The target is a bacterial bacteriocin immunity protein.

Target sequence: MDFTKEEKLLNAISKVYNEATIDDYPDLKEKLFLYSKEISEGKSVGEVSMKLSSFLGRYILKHKFGLPKSLIELQEIVSKESQVYRLSLI

Starting nanobody, numbered sequentially along the chain: QLQLVESGGGLVQAGGSMRLSCAASGSITYALLGWHRQAPGKQRELVAAIILGMTNYDDSVKGRFTISRDNTKNTVYLQMNSLKVEDTAVYYCARVDTSGGRATTYWGQGTQVTVSS

This is the structural model for those sequences.
Amino acid sequence: MDFTKEEKLLNAISKVYNEATIDDYPDLKEKLFLYSKEISEGKSVGEVSMKLSSFLGRYILKHKFGLPKSLIELQEIVSKESQVYRLSLI
Amino acid sequence: QLQLVESGGGLVQAGGSMRLSCAASGSITYALLGWHRQAPGKQRELVAAIILGMTNYDDSVKGRFTISRDNTKNTVYLQMNSLKVEDTAVYYCARVDTSGGRATTYWGQGTQVTVSS
């Protein structure tokens, strides 16, 4: 099944949201919902990925230990989409 | 044509519980789904929203209401506990889909919830 870039991003966000430890990180939980809502309301994957990548970078530095695989995978997706989007602006 | 059909409304005593259902005519897997309500003389307000398994609630209903979904039945639910008279409203199911960067919102017909003291 071919997923759109919107669906790929939403799935990756959902995996992080569903981590058993997510309730220890309510600021992350809230942002994951808000960025998912932006995607569903038609905001571009590139623009949301830029914002989410920036947030995740700060979050990872603040909460270094024990990063789940799902969070690493999400950061990989948003970093790639963010880079593609920035290049399209030039 | 996408259709949303609400059910489950009615009359309930304060402190009671009620479950609303909203059946969609197509897949809800990636849709942003929500419940809104409109009390007499007031503007329609968002009560709860869900996308995939991620949820958000208005502060007035946190801890009392639960939004959920069943993708196999293309149905979204609102479980309402500890109902108060001020929860009296017409409740609307809403769905937001995006195609080609354009979001479209679909509404149900509404179902009346009346909470008596």

All structures and binding effects are computed rather than measured, and may be mistaken.

## Round 1: M54V

M54V is predicted to be severely damaging, and the starting nanobody remains the parent sequence. Met54, in CDR2, lies against target Ile13, Ser14, Tyr17 and Ser36, whereas the valine variant cannot be placed reliably. A short, branched side chain probably cannot span these helical residues.

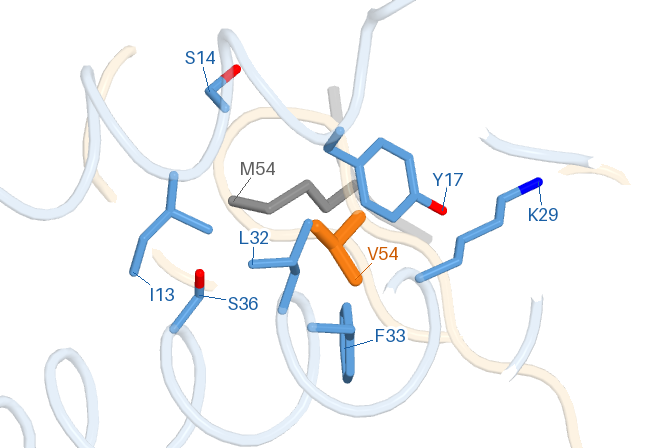
M54V overlaid on the parent's pose, with the old side chain gray, the new one orange and target residues, including Ile13 and Tyr17, blue. Here and below, any dashes link polar atoms that lie close in one sampled model; only those that persist from model to model count as bonds in the text.

## Round 2: G101A/A103I

With G101A/A103I in CDR3, predicted binding is weaker, and neither change is kept. Gly101 grazes target Gly42, while Ala101 finds no lasting partner. Ile103 meets target Glu41 just as alanine does, so its extra bulk reaches nothing new.

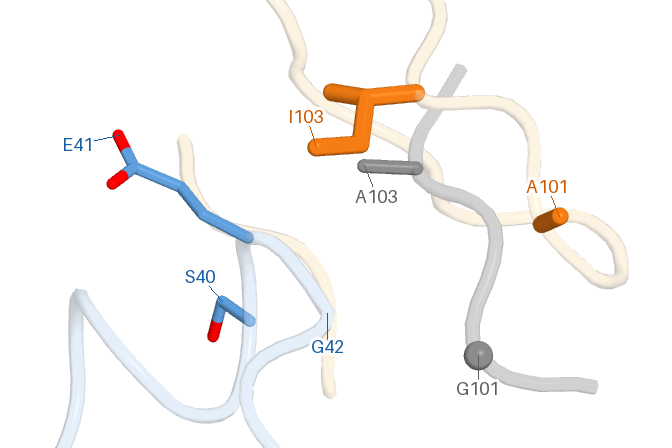
G101A/A103I beside target Ser40, Glu41 and Gly42.

## Round 3: I51V

I51V is predicted to be tolerated, but brings no gain and is not adopted. The shorter CDR2 side chain retains target Leu10 and Ser36 and loses Phe33, suggesting that this last contact is dispensable here.

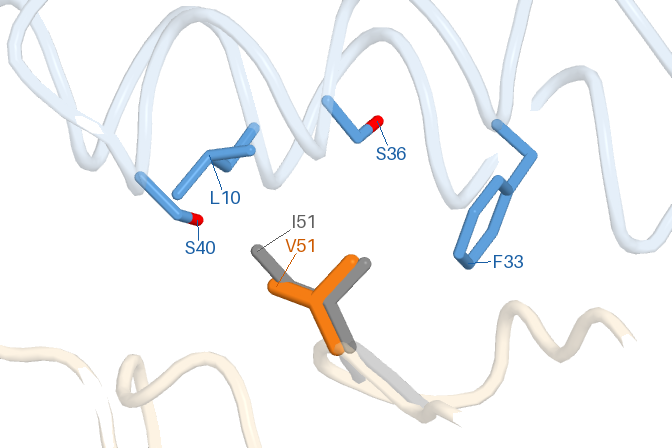
I51V with target Leu10, Phe33 and Ser36.

## Round 4: L32R/A103T

L32R/A103T strengthens predicted binding, and both changes enter the parent sequence. In CDR1, Leu32 rests on target Ser40 and Glu41. Arginine instead hydrogen-bonds to Ser40 and forms a salt bridge with Glu41, although it also lies against the positively charged target Lys37. Thr103 adds a hydrogen bond to the Glu41 backbone. Either set of polar contacts could account for the gain.

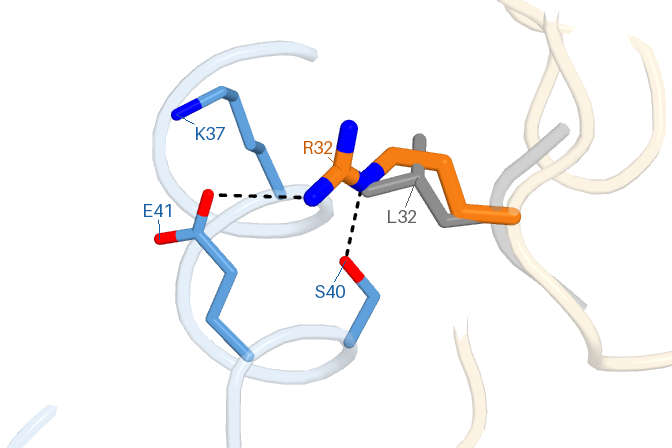
L32R with target Lys37, Ser40 and Glu41.

## Round 5: T98N

T98N is predicted to be advantageous and is carried forward. In CDR3, Thr98 hydrogen-bonds to the backbone of target Ser40 and Gly42, whereas Asn98 bonds to that of Ile39 and sits against Ser40. The longer amide side chain may suit this helix end better, even though binder Thr103 loses its hydrogen bond.

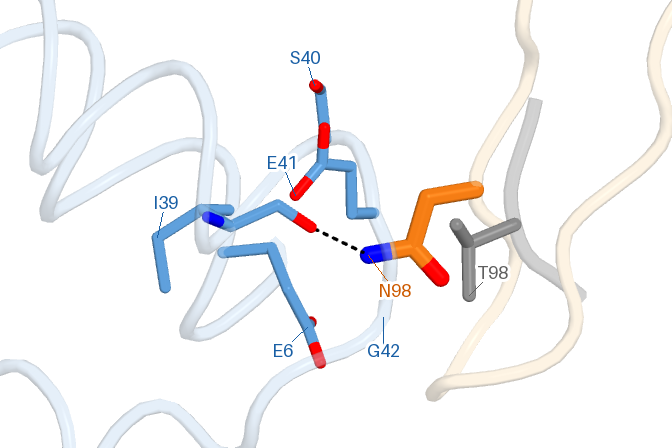
T98N near target Ile39, Ser40 and Gly42.

## Round 6: R32K/N98T

Predicted binding weakens with R32K/N98T, so the parent sequence stands. Lys32 preserves the salt bridge to target Glu41 but lacks arginine's hydrogen bond to Ser40. Thr98 resumes its earlier contacts, undoing a favorable change, so lysine need not be responsible.

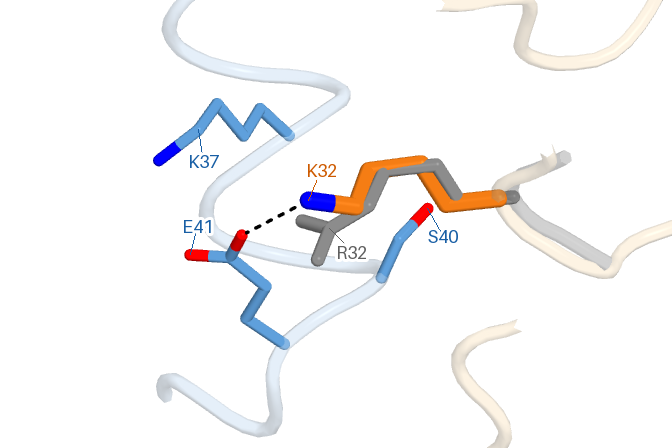
R32K beside target Lys37, Ser40 and Glu41.

## Round 7: R32L/N56G

R32L/N56G gives stronger predicted binding and becomes the parent sequence. The restored leucine lies along target Lys37, Ser40 and Glu41, giving up the salt bridge but removing a like charge near Lys37. In CDR2, Gly56 largely relinquishes asparagine's contact with target Phe33, which binder Ala49 now meets. Binder Ile51 shifts from target Lys37 to Leu10, and the Gly101 backbone bonds to target Glu6. Reduced repulsion or closer seating could explain the gain, but neither change is tested alone.

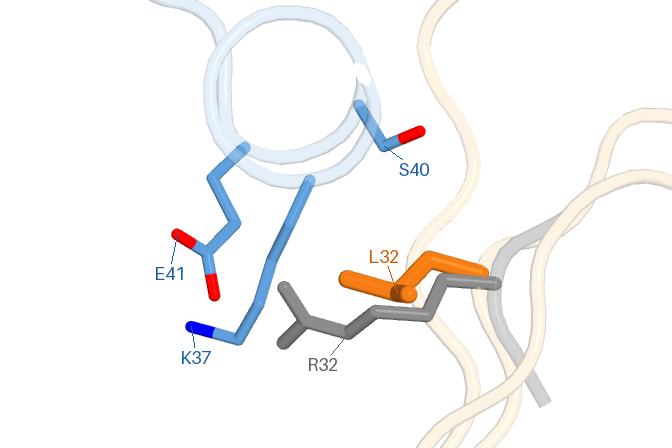
R32L with target Lys37, Ser40 and Glu41.

## Round 8: L52A/G56D

L52A/G56D is predicted to be highly damaging and is discarded. Leu52 in CDR2 covers target Leu10 and Ser14, while alanine offers only a backbone hydrogen bond to Ser14. Asp56 brings a charge against target Phe33, which loses its contact with binder Ala49. Both changes plausibly impair hydrophobic packing.

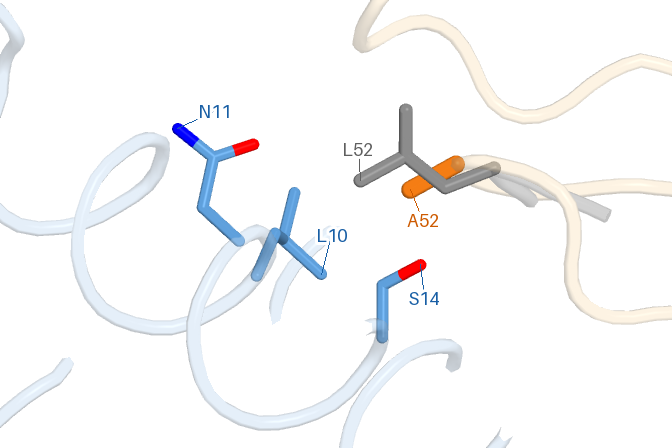
L52A near target Leu10, Asn11 and Ser14.

## Round 9: Y30L/G101M

After Y30L/G101M, predicted binding is weaker, and the pair is dropped. Tyr30 in CDR1 contacts target Phe3, Glu7 and Asn11, hydrogen-bonding to the last. Leucine, lacking both ring and hydroxyl, reaches only Glu7. Met101 loses glycine's backbone bond to target Glu6 and gains no stable contact in return.

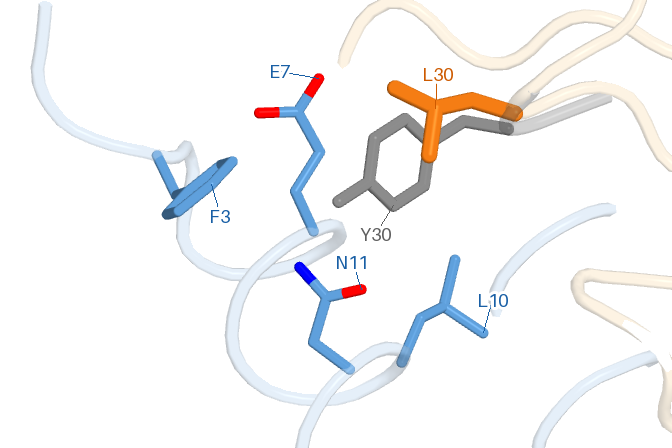
Y30L with target Phe3, Glu7 and Asn11.

## Round 10: M54Q

M54Q makes predicted binding far weaker, and methionine stays. Its contacts with target Ile13, Ser14, Tyr17 and Ser36 give way to an uncertain binding mode. Glutamine has similar length, so its polar amide is the likely mismatch with this partly hydrophobic site.

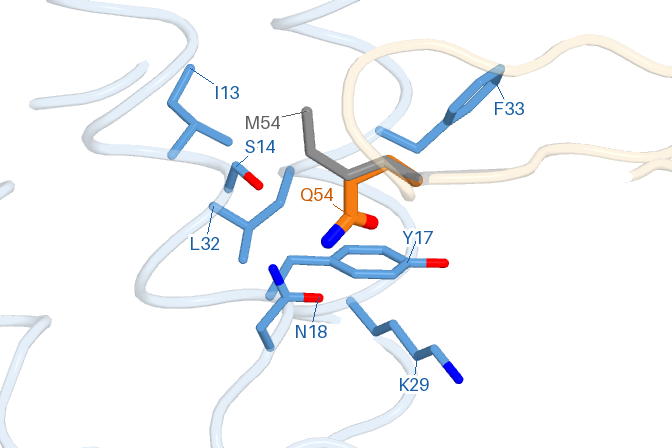
M54Q overlaid on the parent's pose, near target Ile13, Ser14 and Tyr17.

## Round 11: N98S/T103A

N98S/T103A is predicted to be damaging and is not retained. Ser98 still meets target Ser40 but appears too short for asparagine's bond to the Ile39 backbone. Ala103, like threonine, contacts target Glu41, while binder Gly101 loses its bond to target Glu6.

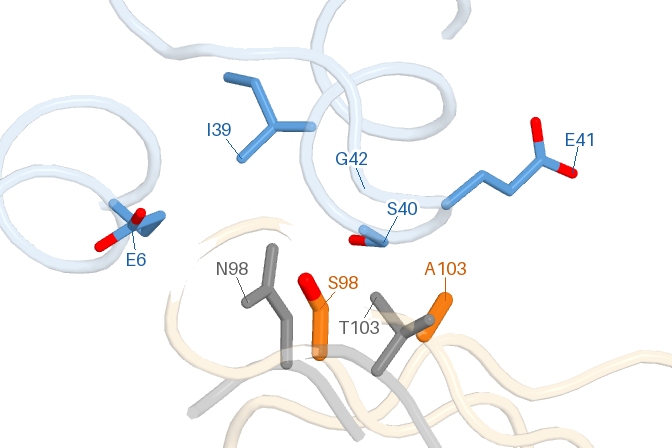
N98S/T103A with target Glu6, Ile39, Ser40 and Glu41.

## Round 12: G56D/T103S

The parent sequence is kept over G56D/T103S, whose predicted binding is weaker. Asp56 presses on target Phe33, which glycine only brushes, and Ser103 maintains the contact with target Glu41. Binder Leu32 loses target Lys37 and Glu41, and Ile51 loses target Ser36, suggesting a wider shift in fit.

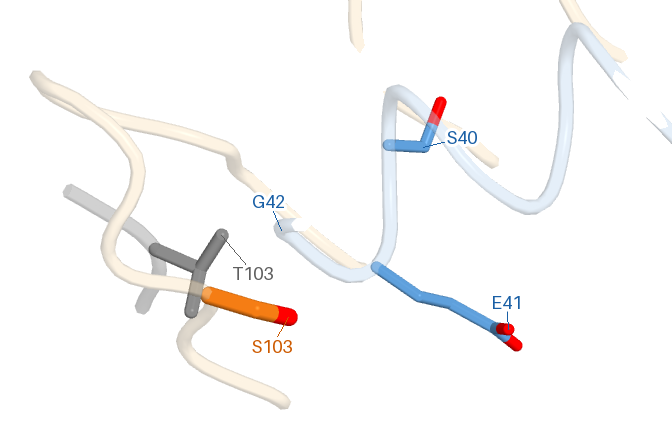
T103S beside target Ser40, Glu41 and Gly42.

## Round 13: L32Y/T55I

L32Y/T55I weakens predicted binding and is set aside. The bulkier Tyr32 keeps target Lys37 and Ser40 but loses Glu41. In CDR2, Ile55 preserves threonine's hydrogen bond to target Tyr17, as it runs through the binder backbone. Binder Ile51 also moves from target Leu10 to Lys37, so altered packing may contribute.

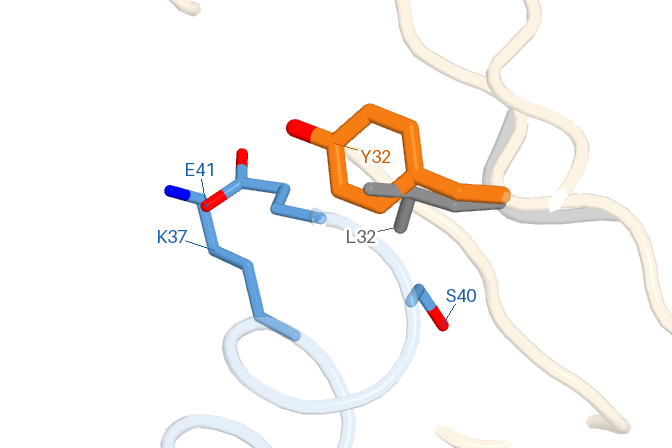
L32Y with target Lys37, Ser40 and Glu41.

## Round 14: G56S/N98S

Predicted binding is much weaker for G56S/N98S, and the parent sequence is unchanged. Ser56 takes over the contact with target Phe33 from binder Ala49. Ser98 loses the bond to target Ile39 and only skims the neighboring residues. Together with the lost bond from Gly101 to target Glu6, this suggests that both CDR2 and CDR3 are disturbed.

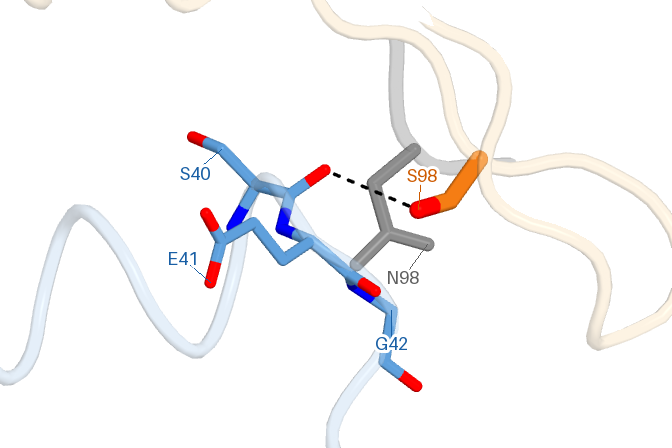
N98S near target Ser40, Glu41 and Gly42, with the parent overlaid on the variant's pose.

## Round 15: I51H

I51H is predicted to be severely damaging and is rejected. Ile51 fits among target Leu10, Phe33 and Ser36, but histidine yields no dependable model of the complex. Since valine is tolerated, the site probably suits a compact aliphatic group better than a polar ring.

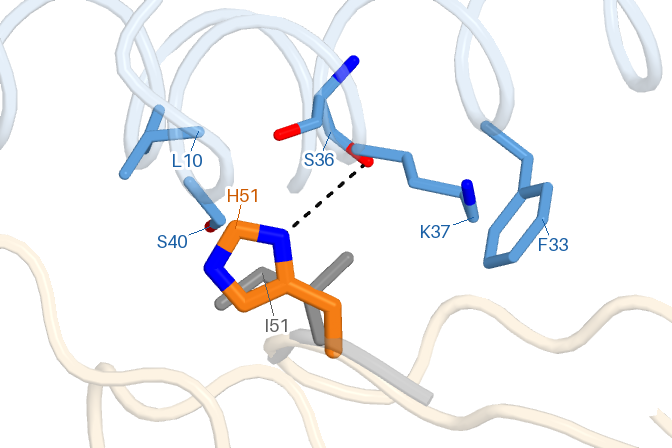
I51H with target Leu10, Phe33 and Ser36.

## Round 16: M54L/T103Q

M54L/T103Q leaves predicted binding far weaker and is not adopted. Leu54 retains target Ser14 and Tyr17 but exchanges Ile13 and Ser36 for target Leu32 and Phe33. Gln103 still contacts target Glu41, while Gly101 loses its bond to target Glu6. A poor fit for branched leucine would agree with the earlier Met54 results, although Gln103 may contribute.

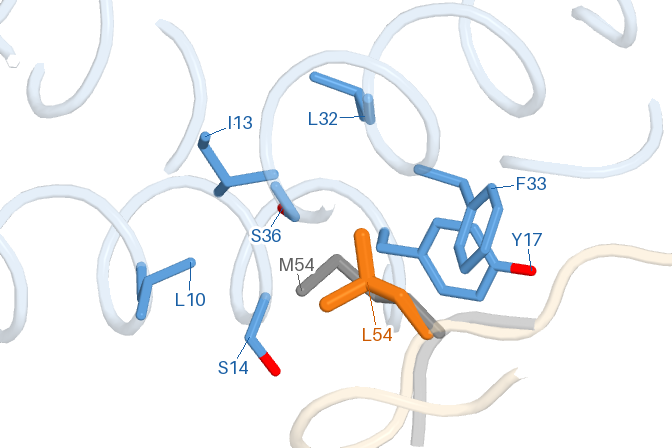
M54L among target Ile13, Tyr17, Leu32, Phe33 and Ser36.

## Final design

The best design comes from round 7 and carries N56G/T98N/A103T, with far stronger predicted binding than the starting nanobody.

Final sequence: QLQLVESGGGLVQAGGSMRLSCAASGSITYALLGWHRQAPGKQRELVAAIILGMTGYDDSVKGRFTISRDNTKNTVYLQMNSLKVEDTAVYYCARVDNSGGRTTTYWGQGTQVTVSS

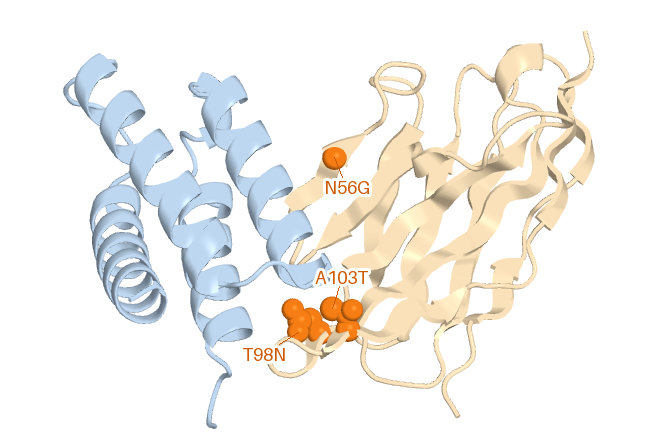
The final complex, with the target pale blue, the binder pale orange and side chains differing from the start as orange spheres.

## What the predictions favor

The predictions favor a hydrophobic CDR2 against the target helices: flexible, unbranched methionine at binder position 54, isoleucine or valine at 51, and probably leucine at 52. In CDR3, they prefer asparagine at 98, whose amide reaches the target Ile39 backbone.

The remaining preferences rest on paired changes and are less certain. They point to tyrosine at 30 for target Asn11, leucine at 32 beside target Lys37, threonine at 103 against target Glu41, and glycine at 56 and 101, where the absence of a side chain may allow a close approach.

The changes to avoid most are branched or polar replacements for Met54 and a polar ring at 51. Shortening Leu52 or Asn98, or adding a side chain at 56 or 101, also accompanies weaker predicted binding.